Researcher: The target is a BFN domain-containing protein from Chitinophaga, possibly just one domain of it. Its site is a face of strands with neighbouring loops.

The target sequence is: MSVFSITLESLSIITYKAYNPVEEKEDYSGELRVAAIIRVSAASKKVAVVIKAEGYIRTGKGTQMIPVGYIETLTEFLTETGTANVKAGRKPVALTAEMENYLIGIAYNSTRGLLCERGRNDLMGAIVLPLVAPEKIVREVLQDT

The starting design, an 80-residue minibinder, is: MKLKDLTKEEAKAKIAELVKGYDANVMYFPDADGKISEVNITVLDENGLPYPVFLTEDTDIDAVQLDSDKYNKILELANN

Modelled complex:
């Protein structure tokens, strides 16, 4: 992995939806399904991480998962890549897995806070993003050369 | 055709066509090889009430229906 300087440039909510299909949640259990998209722009030295999470509940009598909301966040990083990618004889084409997991971890933890506050009056915001190792978050990696 | 038999691009194109005309949220779940192994679709009816459709790698995408009558089932389950 190249030694770099990393700056967190911005954090924002792209989309927030609260379906609120039921009024009460006292007998419900919540679950979140999470996926990430990493977009790498080698020319601009930027990496964007999108975290997508959809929340579900199950009632005490039912087993079907009922969607309660959705959040999509954007975390943007400014990166200074070392010469290691250039020395490989290629244009910079990918982050290392270690760097991907590091950036996803930052974005995921930031999304936890954003969801709790943005959804504080919704069933969606009552579901807290669990502590999860970043490498377990499925991701799609996109290159903008 | 099953989800696992498609490339990522083919899967996304088929799902985009499937949800066309619906108020839907789609999440793609790639596997370690970058192929789409699961898809979660949440469809909202005209009142904003959600119905989920879950696709796995063995799902025949050509047989999937986004049936609006299932919105009433969600309400029944939530209230029982």
């Amino acid at each position: 992995m190249s030694v770099f300087s990393i700056t967190l440039e911005s954090l924002s909510i792209i989309t927030y939806k609260a379906y609120n299909p039921v009024e009460e949640k006292e007998d419900y259990s919540g679950e979140l399904r999470v996926a990430a998209i990493i977009r790498v722009s080698a020319a601009s030295k930027k990496v964007a991480v999108v975290i997508k999470a959809e929340g579900y509940i199950r009632t005490g009598k039912g087993t079907q998962m009922i969607p309660v909301g959705y959040i999509e966040t954007l975390t943007e990083f400014l990166t200074e890549t070392g010469t290691a990618n250039v020395k490989a004889g290629r244009k910079p084409v990918a982050l290392t897995a270690e760097m991907e997991n590091y950036l996803i971890g930052i974005a995921y933890n930031s999304t936890r806070g954003l969801l709790c506050e943005r959804g504080r009056n919704d069933l969606m915001g009552a579901i807290v993003l669990p502590l999860v190792a970043p490498e377990k978050i499925v991701r799609e990696v996109l290159q903008d050369t | 055709m099953k989800l696992k038999d498609l490339t990522k691009e083919e899967a996304k194109a088929k799902i985009a066509e499937l949800v066309k005309g619906y108020d839907a949220n789609v999440m793609y779940f790639p596997d370690a090889d970058g192929k789409i192994s699961e898809v979660n679709i949440t469809v909202l009816d005209e009142n904003g009430l959600p119905y989920p459709v879950f696709l796995t790698e063995d799902t025949d995408i050509d047989a999937v229906q986004l049936d609006s009558d299932k919105y009433n089932k969600i309400l029944e389950l939530a209230n029982n």

Modeller: Every structure and outcome here is computed, and nothing rests on measured binding. The binder's strands lie against the target's, while its first helix reaches target Glu140. Residues are the binder's unless marked as the target's, and each mutant is compared with the incumbent, the best design so far.

Researcher: Should I prioritize Tyr28→Met with Phe29→Ile, in the first strand?

Modeller: No, predicted binding falls sharply. Tyr28 only grazes target Ala35, and methionine finds no lasting contact. Phe29 rests on target Arg33 and Ala35, whereas isoleucine merely brushes target Val138. The Lys12 salt bridge to target Glu140 also goes. Losing the ring at 29 is a plausible cause, though the mutations come together.

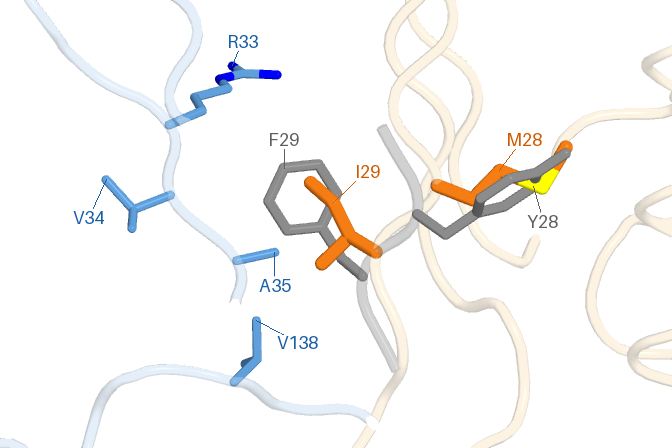
Phe29→Ile and Tyr28→Met near target Arg33, Val34, Ala35 and Val138, with old side chains gray, new ones orange and target residues blue. Here and below, any dashes link polar atoms that lie close in one sampled model; the description keeps to bonds found in a majority of the models.

Researcher: I'm deciding whether to order Ile74→Glu, in the second helix. Does it bind better or worse?

Modeller: Better, by prediction, and it becomes the incumbent. Isoleucine hardly reaches target Ile66, while glutamate hydrogen-bonds to target Gln64, and Tyr71 settles against that same loop residue. A carboxylate probably suits the nearby amide better than a hydrocarbon does.

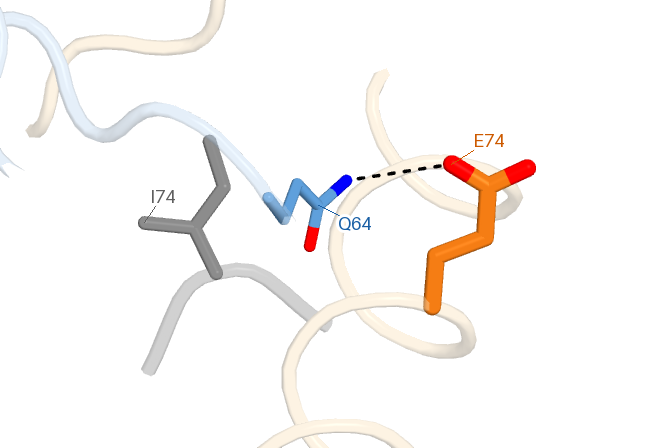
Ile74→Glu beside target Gln64, with the old binder laid onto the new pose.

Researcher: Does Lys8→Tyr, in the first helix, bring stronger binding?

Modeller: No, modelled binding weakens. Tyrosine still lies against target Glu140, but a hydrogen bond replaces lysine's salt bridge, and Glu9 now sits near that like charge. A poorer charge balance may be the cost.

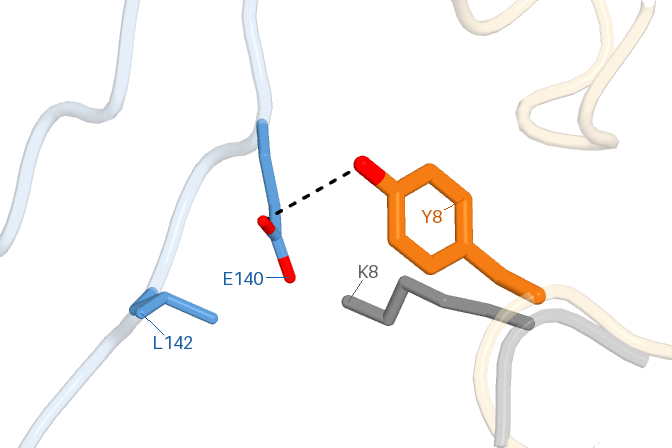
Lys8→Tyr beside target Glu140 and Leu142.

Researcher: Should Lys12→Thr with Met27→Gln be a priority?

Modeller: No, expected binding drops steeply. In the incumbent, Lys12 on the first helix pairs with target Glu140, and Met27 on the first strand nestles against target Val34, Ala35, Lys52 and Glu54. The mutant cannot be placed reliably, so its contacts are unknown. Removing a charge or making a packed side chain polar could each hurt.

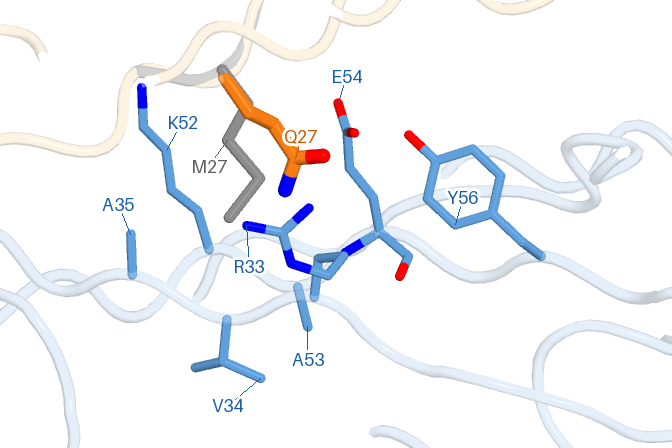
Met27→Gln laid onto the earlier design's pose, near target Val34, Ala35, Lys52 and Glu54.

Researcher: If I order Lys8→Arg, do I get better or worse binding?

Modeller: Neither; the prediction is about the same, so lysine stays. Arginine gives up the packing against target Glu140 but keeps the salt bridge. Alongside the tyrosine result, that suggests charge is what counts here.

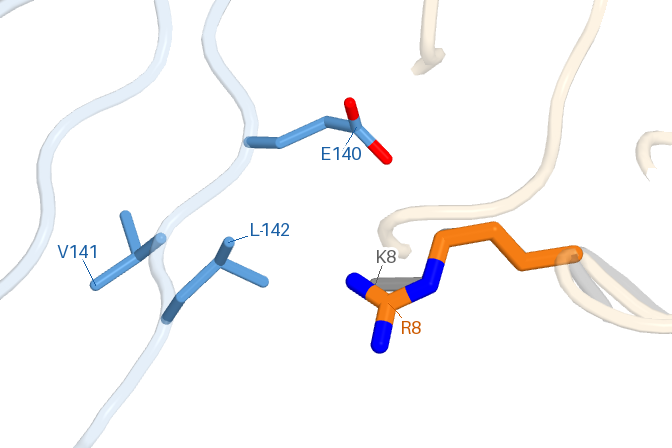
Lys8→Arg beside target Glu140, Val141 and Leu142.

Researcher: Does Leu75→Met, in the second helix, strengthen binding?

Modeller: No, computed binding matches the incumbent's, and leucine stays. A backbone hydrogen bond to target Gln64 gives way to methionine packing on that residue, while Tyr71 loses its contact there. The changes may cancel.

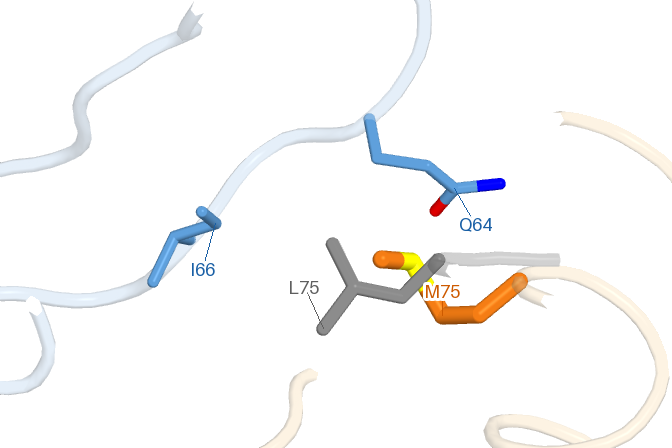
Leu75→Met beside target Gln64 and Ile66.

Researcher: Should I prioritize Asn25→Phe, in the first strand?

Modeller: No, predicted binding is far weaker. Asparagine hydrogen-bonds to target Glu54 and leans on target Tyr70. With phenylalanine, no trustworthy bound arrangement emerges. The ring may be too bulky for this spot.

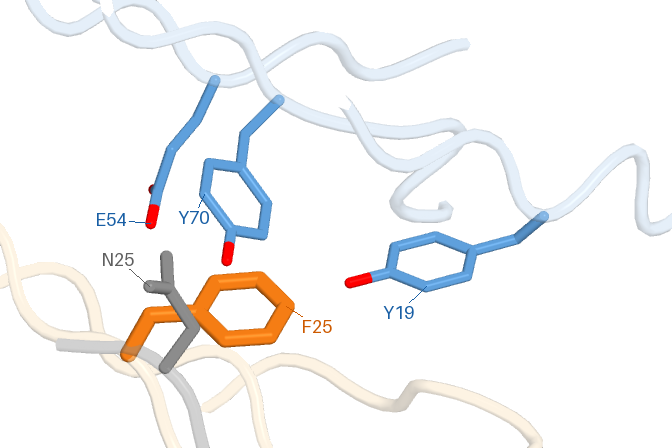
Asn25→Phe among target Tyr19, Glu54 and Tyr70.

Researcher: I'm considering ordering Leu44→His with Pro52→Ala, in the second and third strands. Better or worse?

Modeller: Worse; modelled binding drops. Histidine keeps leucine's contact with target Tyr19 and adds a hydrogen bond to it, and alanine, like proline, touches target Pro67. Asn40 even gains a hydrogen bond to target Arg33. These contacts don't explain the loss, and neither mutation can be singled out.

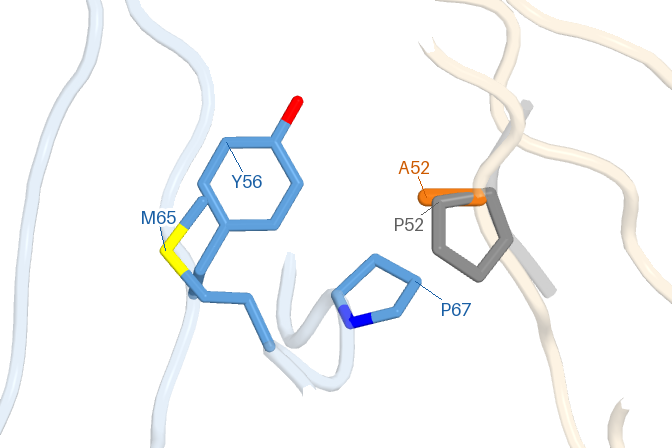
Pro52→Ala near target Tyr56, Met65 and Pro67.

Researcher: Does Leu44→Trp give stronger binding than the incumbent?

Modeller: Yes, stronger binding is predicted, and Trp44 is carried forward with Glu74. Leucine reaches only target Tyr19, while tryptophan spreads over target Lys17, Ala18, Tyr19 and Gly69. Asp23 gains a salt bridge to target Lys17, and Val26 a backbone hydrogen bond to target Lys52, although some contacts go, including Asn40's with target Tyr56. The broad ring probably covers surface that leucine leaves bare.

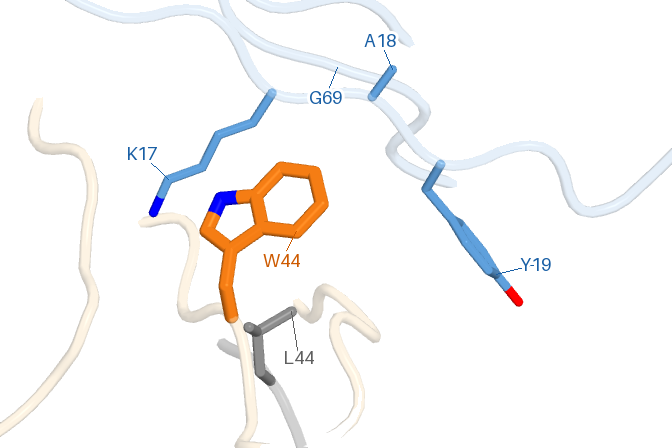
Leu44→Trp beside target Lys17, Ala18, Tyr19 and Gly69.

Researcher: Is Asn40→Thr, in the second strand, one to prioritize?

Modeller: Not particularly; expected binding is about unchanged, so asparagine stays. The hydrogen bond moves from target Glu54 to target Arg33, and Thr42 gains packing while Met27 and Phe29 lose some. A small polar residue seems to have a choice of partners here.

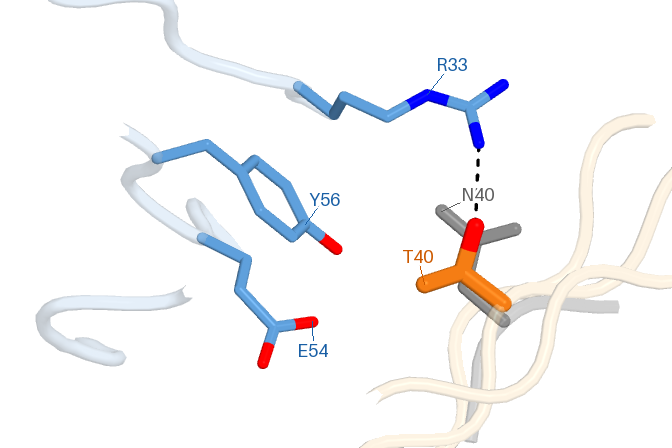
Asn40→Thr among target Arg33, Glu54 and Tyr56.

Researcher: Before I order Phe29→Leu, does it bind better or worse?

Modeller: Far worse, as computed. Phenylalanine presses on target Arg33, Ala35 and Val138, but leucine only skims target Val34, Ala35 and Val138. Glu38 also loses its salt bridge to target Arg33. Being hydrophobic is apparently not enough without the ring's reach and flat face.

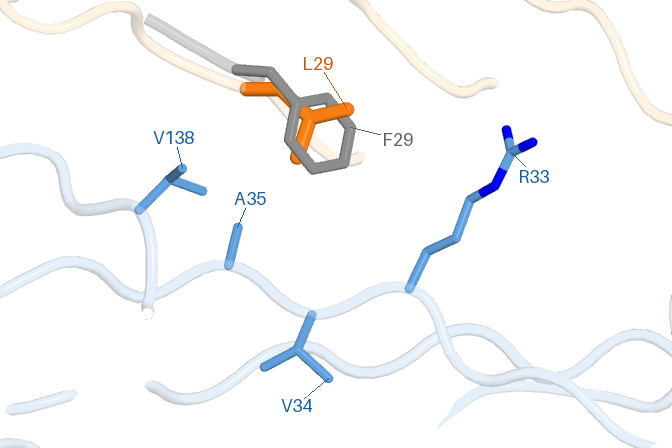
Phe29→Leu near target Arg33, Val34, Ala35 and Val138.

Researcher: Does Lys12→Gln with Tyr71→Met make binding stronger?

Modeller: No, predicted binding weakens greatly. Glutamine reduces the salt bridge with target Glu140 to a hydrogen bond. In the second helix, Tyr71 rests on target Gln64, whereas methionine holds no steady contact, and Leu75 slips off that residue too. Either mutation, or both, could be responsible.

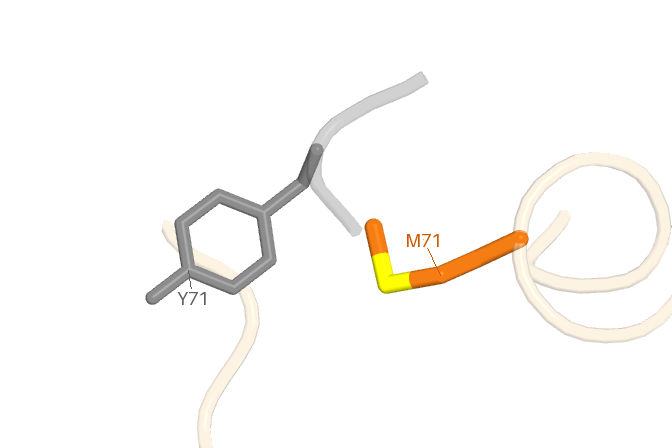
Tyr71→Met, with the old binder laid onto the new pose and no target residue close enough to draw.

Researcher: Should I prioritize Asn25→Val with Ala78→Glu?

Modeller: Yes, modelled binding rises, and both join the incumbent. Valine keeps the contact with target Tyr70 and adds target Lys17. Near the end of the second helix, alanine scarcely meets the target's Gly62, Thr63 and Gln64. Glutamate lies along that loop, hydrogen-bonding to the backbone of target Thr63 and Gln64 and to the threonine's side chain. Valine generally suits strands, and carboxylates suit exposed backbone amides, but the credit cannot be divided.

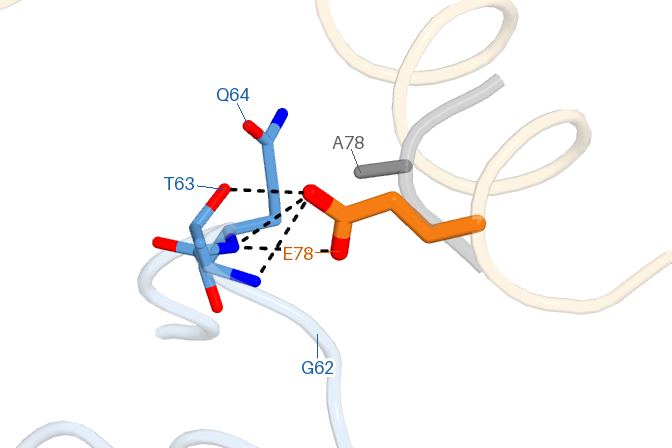
Ala78→Glu beside target Gly62, Thr63 and Gln64.

Researcher: I might order Asn79→Ser, next along that helix. Better or worse?

Modeller: Neither; predicted binding is about the same, and asparagine stays. It only brushes target Thr59, and serine has no stable partner, so there seems little to lose.

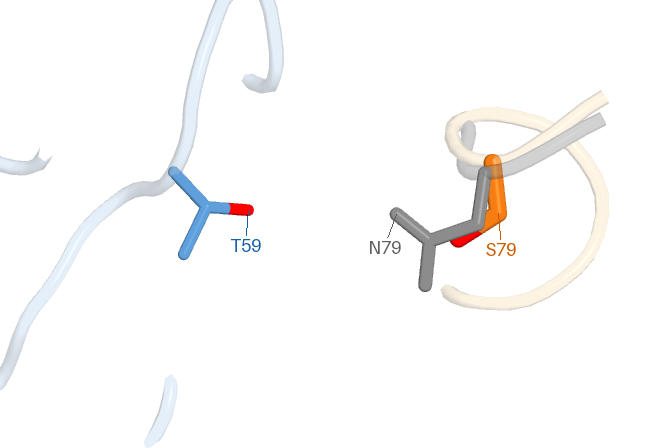
Asn79→Ser near target Thr59.

Researcher: Does the reversal Glu74→Ile bring stronger binding?

Modeller: No, computed binding is much weaker. Isoleucine cannot make glutamate's hydrogen bond to target Gln64, and the mutant has no dependable placement. That agrees with the earlier gain from glutamate, although one bond may not explain so large a drop.

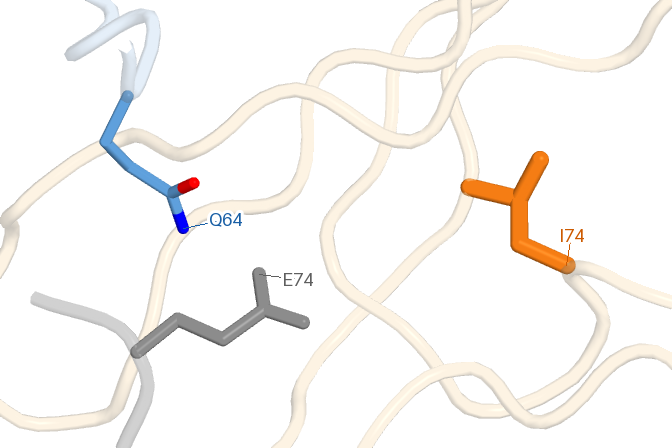
Glu74→Ile laid onto the earlier design's pose, beside target Gln64.

Researcher: Does Phe29→Met deserve priority?

Modeller: No, expected binding falls a long way. Methionine keeps the contact with target Ala35 but not with target Arg33 or Val138. Hydrogen bonds from Val26 to target Lys52 and from Asn40 to target Tyr56 also disappear. A flexible chain seems no more able to replace the ring than a branched one.

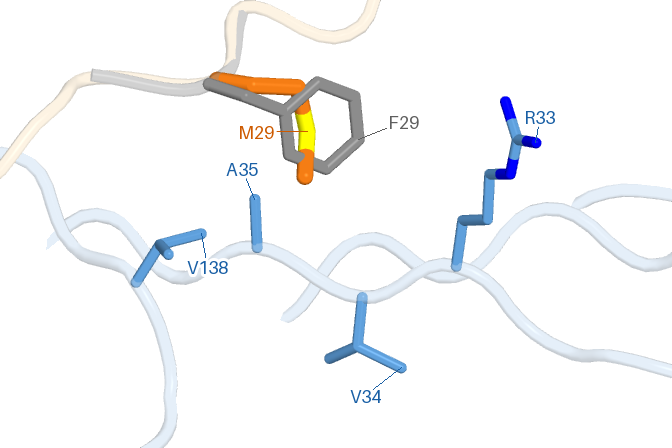
Phe29→Met near target Arg33, Val34, Ala35 and Val138.

Researcher: I'm weighing an order for Pro50→His, in the third strand. Better or worse?

Modeller: Worse, the prediction says. Proline fits against target Tyr19 and Pro67, while histidine keeps only the tyrosine. Trp44 loses target Ala18, Leu49 loses target Tyr19, and Tyr71 loses target Gln64. The compact proline may help the surrounding interface sit closely.

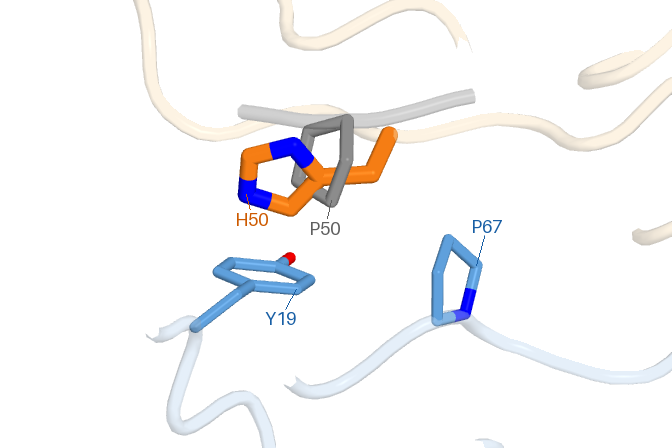
Pro50→His beside target Tyr19 and Pro67.

Researcher: Which design is best overall?

Modeller: The one carrying Asn25→Val, Leu44→Trp, Ile74→Glu and Ala78→Glu. It is predicted to bind far better than the start, with a confidently modelled interface.

Its sequence is: MKLKDLTKEEAKAKIAELVKGYDAVVMYFPDADGKISEVNITVWDENGLPYPVFLTEDTDIDAVQLDSDKYNKELELENN

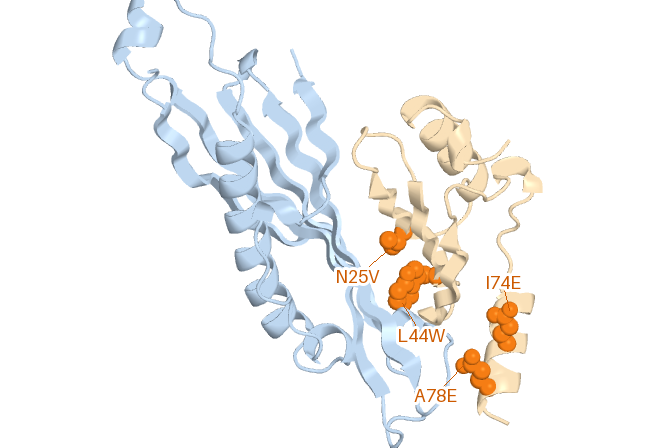
The final complex, with the target pale blue, the binder pale orange and side chains that differ from the start as orange spheres.

Researcher: So what does this target want from a binder?

Modeller: On the strands, the predictions favor aromatic packing: Phe29 against target Arg33, Ala35 and Val138, and Trp44 across target Lys17, Ala18, Tyr19 and Gly69. They favor a small residue at 25 and proline at 50. Met27 is well packed too, though its contribution is never isolated.

Around that core, they favor polar partners: Glu74 for target Gln64, probably Glu78 for the same loop, and positive charge at 8, perhaps also at 12, facing target Glu140. Positions 40, 75 and 79 tolerate the conservative mutations tried.

They disfavor aliphatic replacements for Phe29, a bulky ring at 25, histidine at 50, isoleucine at 74, and trading the charge at 8 for a neutral hydrogen bond.